Substitutions in a minibinder against the repressor Rex

The target was Rex, a bacterial redox-sensing transcriptional repressor that responds to the balance of NADH and NAD+. Its site combined the exposed face of a helix near the C-terminus with a neighboring patch formed mostly by loops and nearby helical turns. All structures described here were computer models of the binder with Rex, and every outcome was predicted from them rather than measured.

The target sequence was: MTRNSRPSPAPTPAAAPPRGVPEATVARLPLYLRALTNLAERGVATVSSEELAVSAGVNSAKLRKDLSYLGSYGTRGVGYEVDFLRHQISREIGLTQDWAVVIVGIGNLGHALANYGGFASRGFRIAALVDADPNRVGELVAGLKVRHADELEQVVEELGIAIGVVATPARAAQPVCDRLVAAGVTSILNFAPAIVQVPEGVDLRKVDLSTELQILAYHEQRKNGAALALTAEQAAELAEAVNG

The starting design, a 72-residue minibinder, was: SEEELNRLLDEFTAEALEIFIEAKSLEELRRKFRPLRRKVRRHFPPDDPRGKILRVVMKILEEMLKKILKNQ

Predicted structure:
Amino acid sequence: MTRNSRPSPAPTPAAAPPRGVPEATVARLPLYLRALTNLAERGVATVSSEELAVSAGVNSAKLRKDLSYLGSYGTRGVGYEVDFLRHQISREIGLTQDWAVVIVGIGNLGHALANYGGFASRGFRIAALVDADPNRVGELVAGLKVRHADELEQVVEELGIAIGVVATPARAAQPVCDRLVAAGVTSILNFAPAIVQVPEGVDLRKVDLSTELQILAYHEQRKNGAALALTAEQAAELAEAVNG
Amino acid sequence: SEEELNRLLDEFTAEALEIFIEAKSLEELRRKFRPLRRKVRRHFPPDDPRGKILRVVMKILEEMLKKILKNQ
């Protein structure tokens, strides 16, 4: 058997909240989708629950339980078919609420992230914005009023925040992560230019904007007519040198 | 050494990003970028691609801030 069987019955349309899938499971589905997309890009047709869990940054028991809510049990000894599971998760995301996200730090980076339409297209819903600067409180950004950072725990509880986005200066990143974890947030997306630590059981992803800026700058530099014909390999080697 | 220049590339990129995160105006950003541009000139040979990358990073951040402020 080289393919997963089709595990789910036909969905029933509903205007109401998700049917029987826990909010925490829904919040993790985009992580699984990204991991599966990366595997698909590398030509992987099937993946074990252990391998997928490592790629998604969760434990395999949690992953198996989450996917069981979608009717996806995998095939014993084979695992999950990557393209089929990607399709199932994509459908579920379209039938359920997006991930509820708080952005912490509404300086220039937080403003840019709040207005970034790609979050919605990837299953993220920006539900709240917080900042410690009283001068930013009450500012309307992307249709949301900025709340004071003292309200962070209340925001997490009231809005069911699944993901904390850290867009603070480097010095505030660890304290904000600590507060998010203490409030019960289990997924943190760190855009700050700092390395942070989180306890076991919390999914932390560093978005290395410094590296992304360097890559973009490399390509812009080439457009100015100074570019030589480089192979993809030479360009990748240069990008690695930029990263250190 | 190459290792040191790679480290400085990352350090100066992070510094530029930190300045961008907090800047309240384009004037403030440019003012704080000036000493960083001097550090880039001091540490990177004129033709080193890493120094060129850093100058473009700062230009990208200036353009991003211009767009952010225009939309406010």

In the starting model, the binder's first and third helices lay against the Rex helix running from L209 to Q221. The end of the binder's first helix and the loop after it reached the neighboring patch, where Rex presented N108, L109, D133, P169, A170, R171 and P193. Each variant was made from the best design so far and compared with it.

The first variant carried A14→D in the binder's first helix, where the alanine had only grazed Rex P193 and S210. The substitution was predicted to be helpful and was carried forward. The aspartate formed a hydrogen bond to S210. A methyl group offers nothing to a serine hydroxyl, whereas a short carboxylate side chain can accept a hydrogen bond with little added bulk, which probably explained the gain.

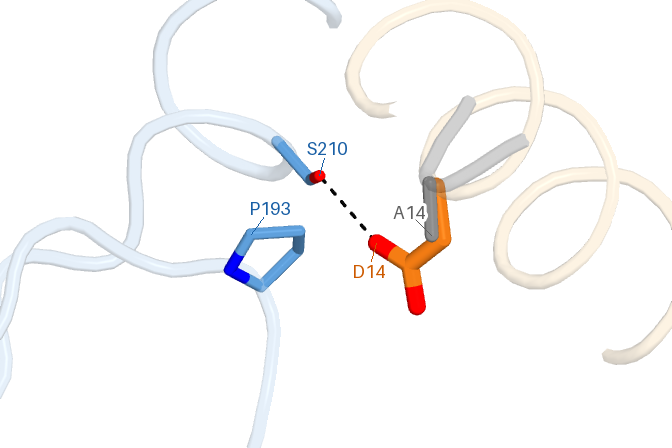
A14→D beside Rex P193 and S210, with the old side chain in gray, the new one in orange and the target residues in blue. Throughout, dashed lines are the polar contacts of just the one model drawn; the text goes by what most predictions agree on, which may be fewer bonds.

Next came A23→Q in the loop after the first helix. The binder's alanine had used its backbone to hydrogen-bond with Rex N108. This change was predicted to be harmful, and alanine stayed. Glutamine preserved the backbone bond and added no contact, so the contacts did not explain the loss.

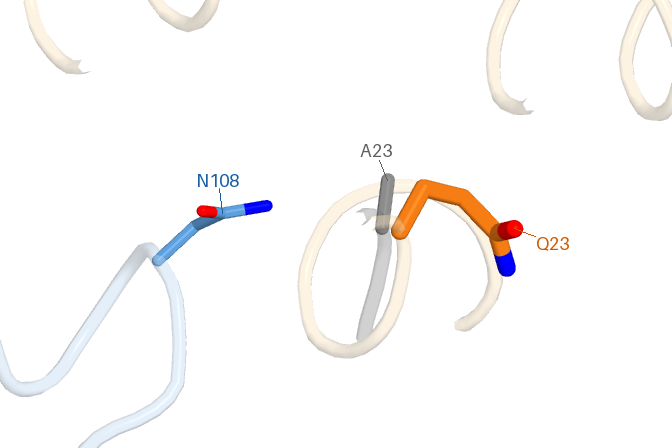
A23→Q shown with Rex N108.

L17→F enlarged a first-helix residue that had rested against Rex P193. The prediction was that it was harmful, and it was dropped. The phenylalanine still met P193 and also reached Rex L209 and L213. Its rigid ring may have fitted this hydrophobic spot less comfortably than leucine did, since touching more residues does not guarantee a better fit.

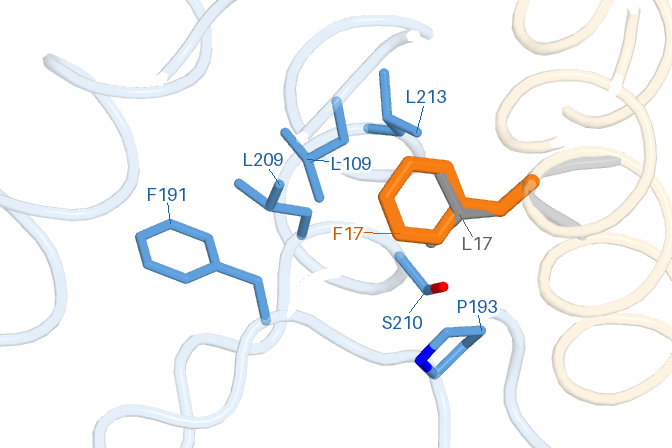
L17→F among Rex L109, F191, P193, L209, S210 and L213.

One variant combined F20→Y, E22→P and I53→W. In the binder's first helix, F20 had leaned on Rex N108 and bonded to it through the backbone, while E22 had touched Rex P169 and formed a salt bridge with R171. In the third helix, I53 had sat against Rex Q214 and Y218. Together the substitutions were predicted to be severely harmful, and none was kept. The binder could not be placed reliably, so there were no new contacts to read. Proline removes the charge and can disrupt a helix, and tryptophan might have crowded the Rex helix, but the blame could not be assigned to any one change.

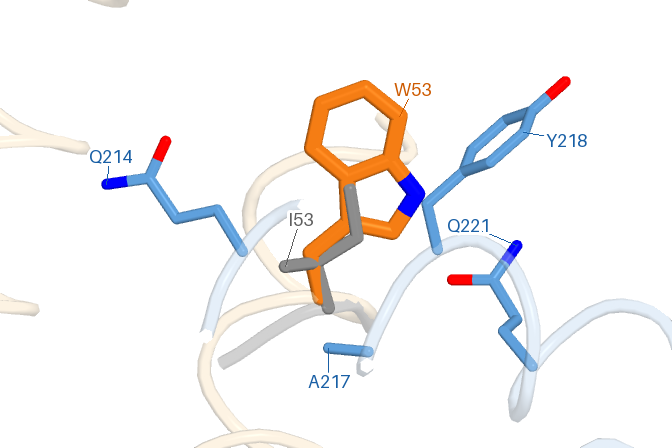
I53→W with Rex Q214, A217, Y218 and Q221.

F20→E exchanged the binder's aromatic ring beside Rex N108 for an acidic side chain. It was predicted to be very harmful and was discarded. The model gave no dependable arrangement of the complex. A plausible reading was that the broad ring helped seat this end of the helix, and that a charged group, which is costly to remove from water, could not do the same job.

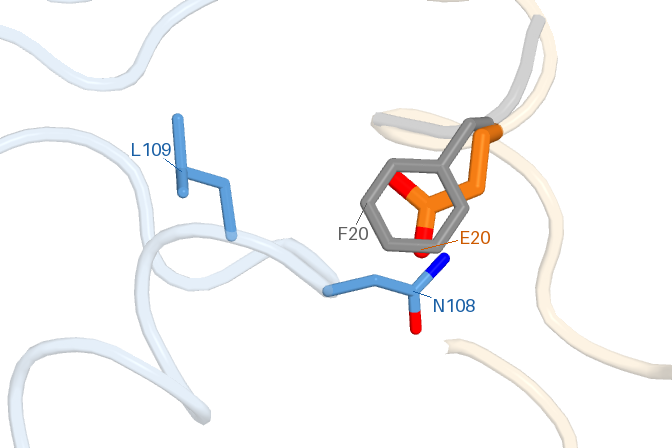
F20→E next to Rex N108 and L109.

E18→R reversed a charge in the first helix. The glutamate had lain against Rex P169 and A170, hydrogen-bonded to the A170 backbone and formed a salt bridge with R171. The reversal was predicted to be harmful, so glutamate remained. Arginine traded those interactions for contact with Rex P193. Elsewhere, binder I21 lost its backbone-to-backbone hydrogen bond with Rex N108, while binder I68 gained contact with Rex H111. An arginine side chain cannot accept a hydrogen bond from a backbone amide and would tend to repel R171, which may have shifted the binder.

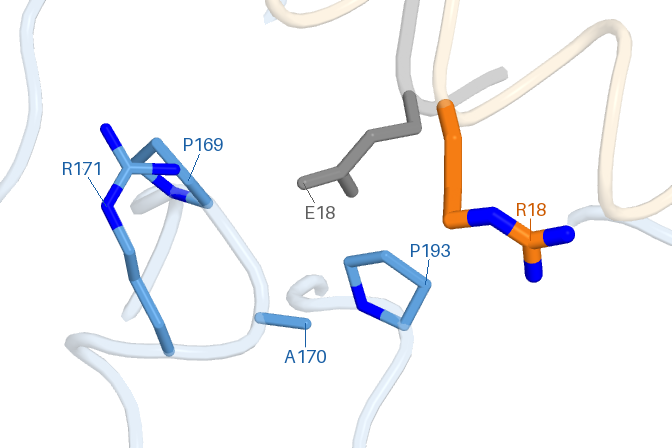
E18→R with Rex P169, A170, R171 and P193.

One helical turn along, E22→N replaced the binder glutamate that had touched Rex P169 and paired with R171. This variant was predicted to be harmful and was set aside. The shorter, neutral asparagine still reached P169, but its salt bridge was gone, as was the one between binder E18 and R171. The acid at position 22 may therefore have both attracted the Rex arginine and helped hold it in position.

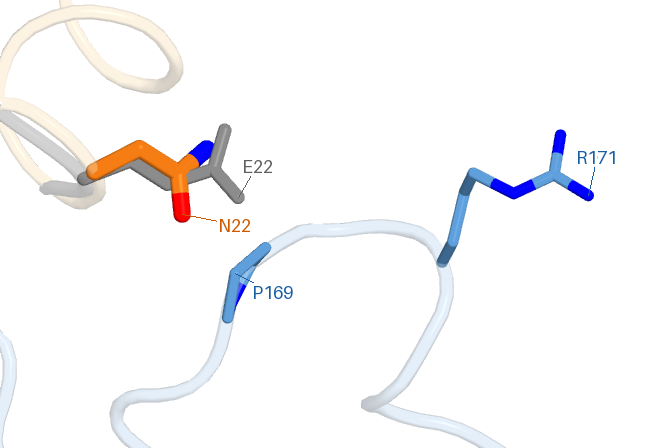
E22→N near Rex P169 and R171.

E18→W put a large aromatic group in place of the binder glutamate that engaged Rex P169, A170 and R171. The predicted effect was harmful, and the change was not retained. Tryptophan merely brushed Rex P193. Binder L17 also lost contact with P193, and binder I21 with P169. The ring apparently could not replace the carboxylate's polar interactions, and its bulk may have eased its neighbors off the surface.

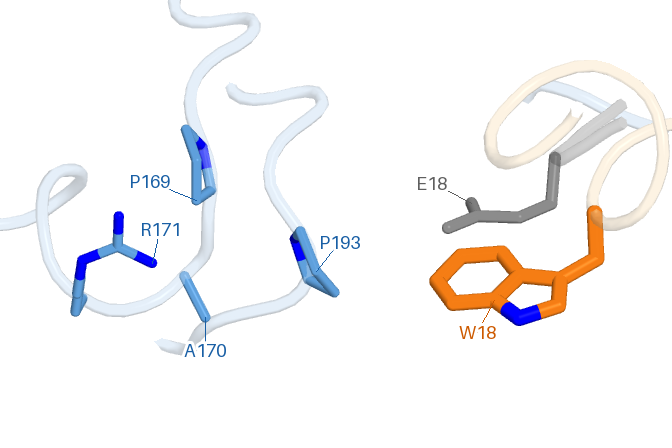
E18→W alongside Rex P169, A170, R171 and P193.

F20→L placed a smaller hydrophobic residue where the binder's phenylalanine had covered Rex N108. Leucine was predicted to be harmful, and phenylalanine stayed. The backbone hydrogen bond to N108 survived, but the side-chain contact did not. Hydrophobic character alone seemed insufficient here, probably because leucine lacked the reach and flat face of a ring.

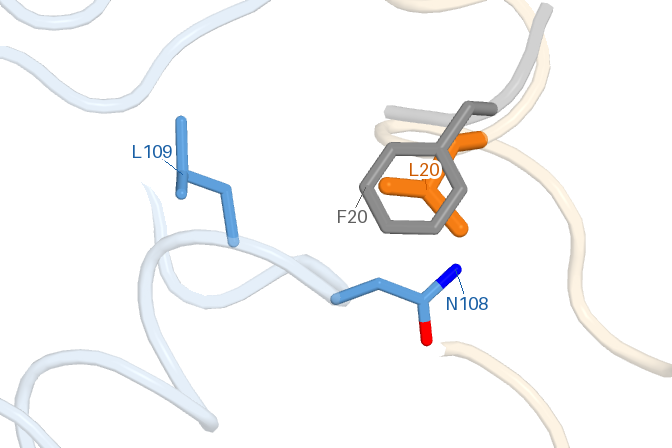
F20→L beside Rex N108 and L109.

With E18→K, lysine took over from the binder glutamate that bonded to the Rex A170 backbone and paired with R171. The substitution was predicted to be strongly harmful and was rejected. Lysine rested against Rex P193 instead. Binder L17 lost its own contact with P193, and binder I21 lost its backbone bond to Rex N108, although binder I68 picked up Rex H111. As with arginine, a positive charge near R171 appeared to unsettle the surrounding interface.

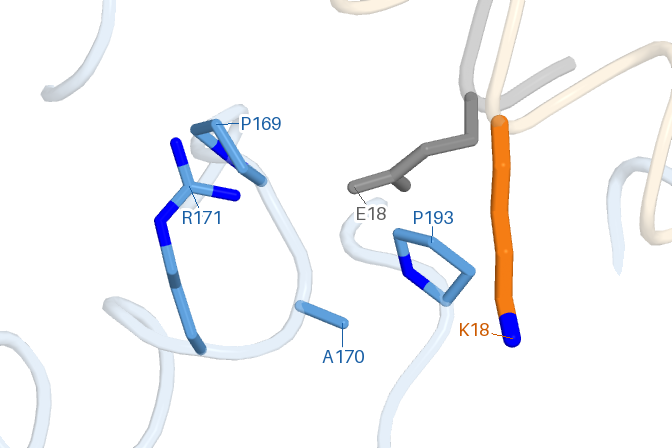
E18→K shown with Rex P169, A170, R171 and P193.

Earlier in the first helix, D10→Q replaced an aspartate that had hydrogen-bonded to Rex Q214. It was predicted to be harmless, with no clear gain, so the best design so far kept aspartate. Glutamine made only glancing contact with Rex D208, S210, T211 and Q214. The lost hydrogen bond seemed to matter little, perhaps because binder T13 also bonded to Q214.

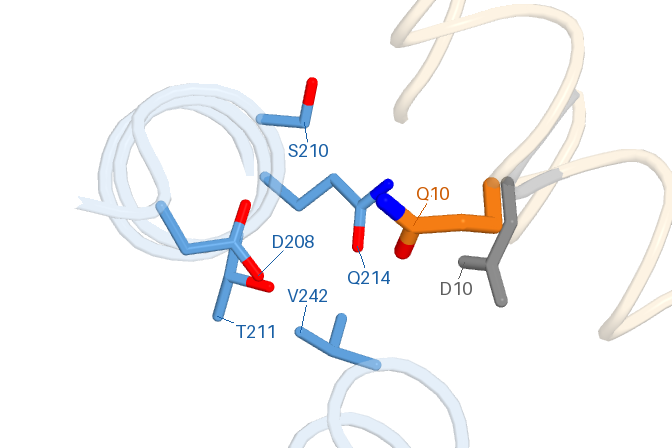
D10→Q with Rex D208, S210, T211, Q214 and V242.

Another variant joined E18→K, E22→S and K52→Y. Both binder glutamates had touched Rex P169 and paired with R171, while K52 in the third helix had scarcely reached Rex Q221. The set was predicted to be highly harmful and was abandoned. Neither K18 nor S22 held a stable contact with Rex, though Y52 lay against Q221 and L228, and binder I68 gained Rex H111. Binder L17 came away from P193, and binder I21 lost both P169 and its backbone bond to N108. Since E18→K had done great damage alone, it could have accounted for the result, and the worth of the tyrosine remained unknown.

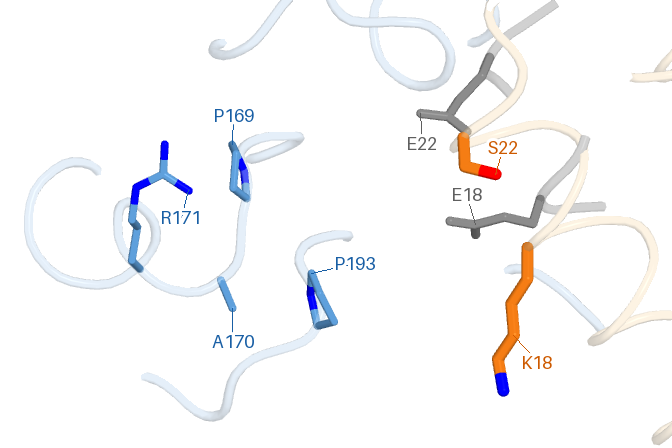
E18→K and E22→S near Rex P169, A170, R171 and P193.

L9→F changed a first-helix leucine that had sat against Rex Q214. This was predicted to be helpful, and F9 joined D14 in the best design so far. Phenylalanine touched the same glutamine and found no new partner, so the contacts offered no clear explanation. Its flat ring may simply have covered Q214 more fully.

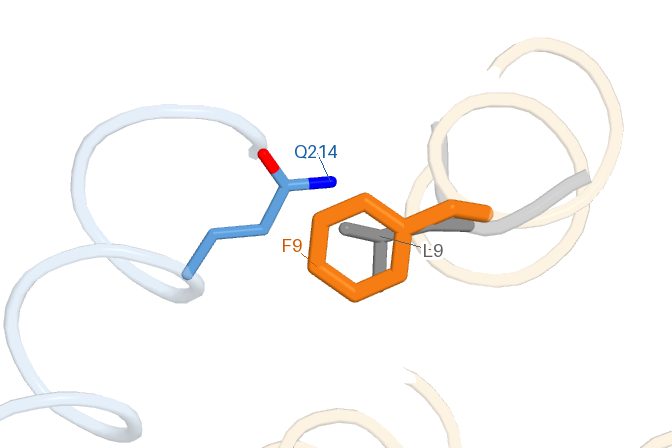
L9→F next to Rex Q214.

In the binder's third helix, P49→E replaced a proline that had made no lasting contact with Rex. The variant was predicted to be helpful, and E49 was carried forward with F9 and D14. The glutamate reached Rex Q221 and formed a hydrogen bond. That added link along the Rex helix was the likely benefit, although removing proline could also have altered the local backbone.

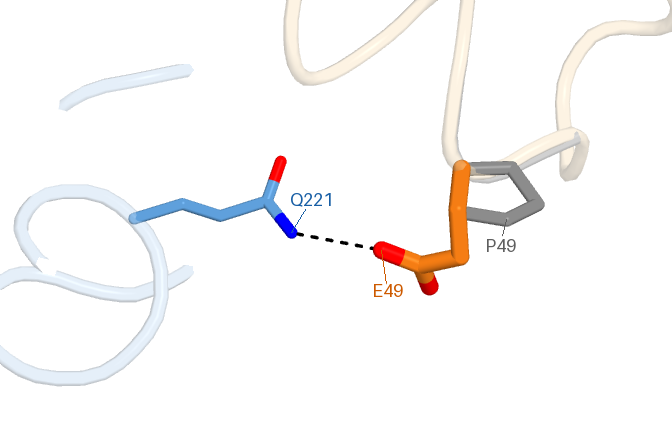
P49→E with Rex Q221, the old binder overlaid on the new pose.

F20→W enlarged the binder's ring at Rex N108, where phenylalanine had supplied side-chain contact and a backbone hydrogen bond. The change was predicted to be harmless but no improvement, and phenylalanine stayed in the best design so far. Tryptophan preserved both interactions and extended to Rex L109. Set beside the leucine and glutamate results, this suggested that an aromatic face mattered here, while extra ring area added little by itself.

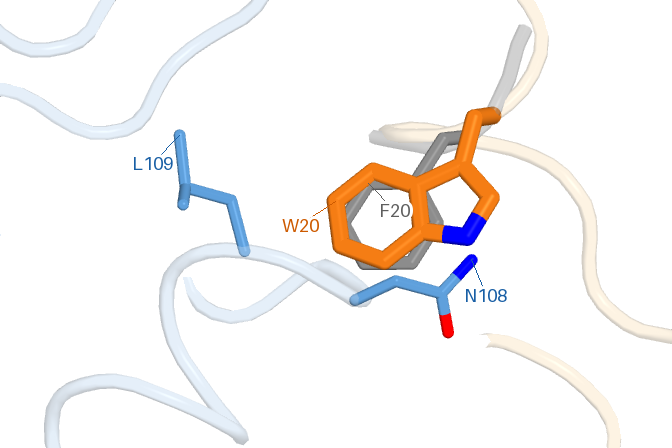
F20→W alongside Rex N108 and L109.

D10→E, I21→E and K24→Y were then made together. Binder D10 had hydrogen-bonded to Rex Q214, and K24 in the loop had formed a salt bridge with Rex D133. Binder I21 had nestled among Rex L109, P169 and P193 while sharing a backbone bond with N108. The combination was predicted to be harmful and was not adopted. E10 only skimmed Q214, and Y24 gave up the salt bridge to lean on Rex R136. E21 touched Rex G107 and hydrogen-bonded to the backbones of N108 and L109. Binder L17 shifted from P193 to Rex S210 and L213, while binder E18 lost its P169 contact and its bond to A170. The new polar bonds may not have repaid the loss of isoleucine's hydrophobic fit, but no substitution was isolated.

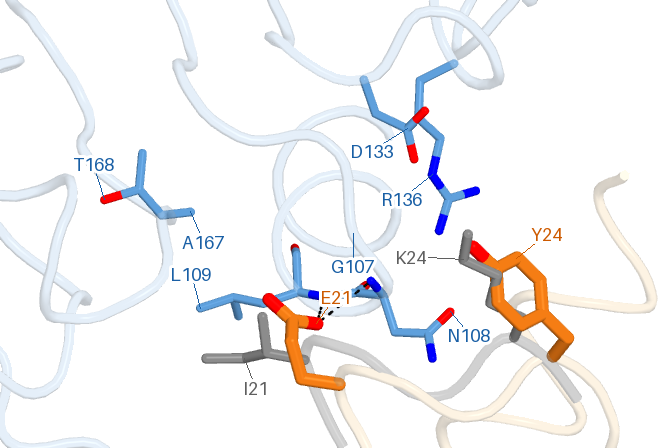
I21→E and K24→Y among Rex G107, N108, L109, D133, R136, A167 and T168.

The following variant brought together E18→D, F20→W and I68→V. Binder E18 had engaged Rex P169, A170 and R171, while F20 and the third-helix residue I68 had both rested on Rex N108. These substitutions were jointly predicted to be helpful, and all were kept. D18 retained contact with P169 and A170 and the bond to the A170 backbone, and added Rex P193, but made no salt bridge with R171. W20 touched N108 and L109 and kept its backbone bond, V68 still met N108, and binder I21 gained Rex T168. The shorter acid may have let the helix settle closer. However, tryptophan alone had made no clear difference and the other changes were not tested separately, so the credit belonged to the combination.

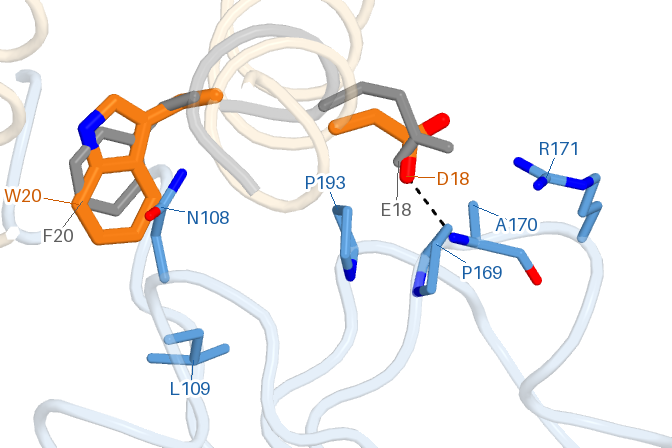
E18→D and F20→W with Rex N108, L109, P169, A170, R171 and P193.

K24→R altered the binder's loop lysine, which had paired with Rex D133. Arginine was predicted to be harmless, leaving the design about where it was, and lysine was retained. The salt bridge persisted, and the new side chain also lay against Rex R136. That brought positive charges close together, which may have canceled any benefit from the added contact.

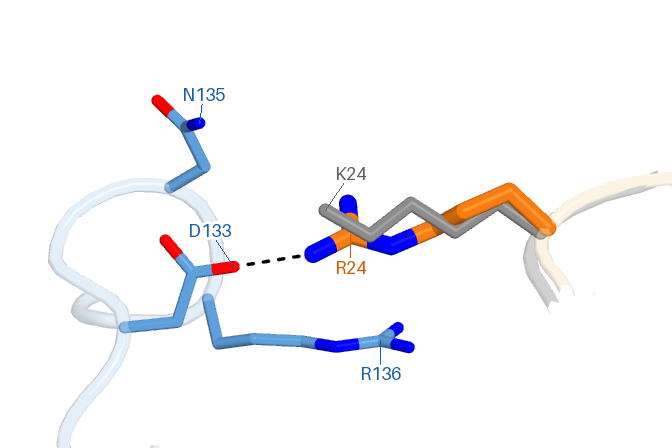
K24→R near Rex D133, N135 and R136.

The best design overall carried L9→F, A14→D, E18→D, F20→W, P49→E and I68→V. Taken together, these were predicted to be very helpful relative to the starting design, and the interface was modeled with confidence.

Its sequence was: SEEELNRLFDEFTDEALDIWIEAKSLEELRRKFRPLRRKVRRHFPPDDERGKILRVVMKILEEMLKKVLKNQ

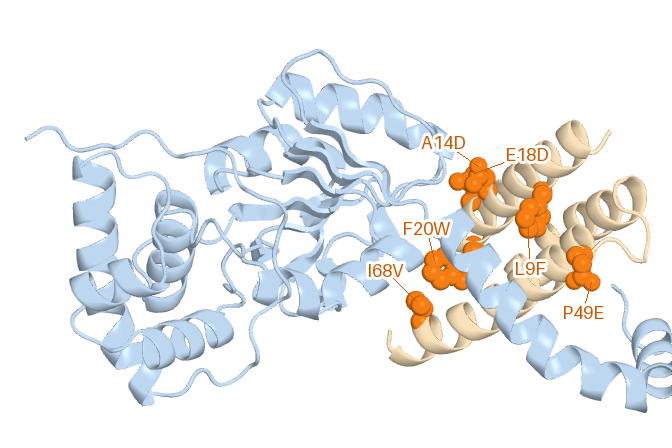
The whole final complex, with Rex in pale blue, the binder in pale orange and the side chains that differ from the start as orange spheres.

The predictions favored a binder whose first helix offered acidic side chains to specific partners on Rex. Aspartate at binder position 14 bonded to Rex S210, an acid at 18 bonded to the A170 backbone, and glutamate at 22 paired with R171. At position 18, the backbone bond seemed more important than the salt bridge, which the best design lacked. Between these acids, the models favored leucine at 17 against Rex P193, phenylalanine or tryptophan at 20 over N108, and probably isoleucine at 21 among L109, P169 and P193. The backbones of binder residues 20, 21 and 23 held Rex N108, and either lysine or arginine at 24 served to pair with D133.

Along the Rex helix, the predictions favored phenylalanine at binder position 9 against Q214 and glutamate at 49 bonding to Q221, while position 10 tolerated glutamine. Binder I53, V56, V57, I60 and L61 supplied a hydrophobic face for that helix, although none was varied alone. The changes to avoid, by these predictions, were a positive charge or tryptophan at binder position 18, loss of the aromatic ring at 20, loss of the acid at 22, and the larger side chains tried at 17 and 23.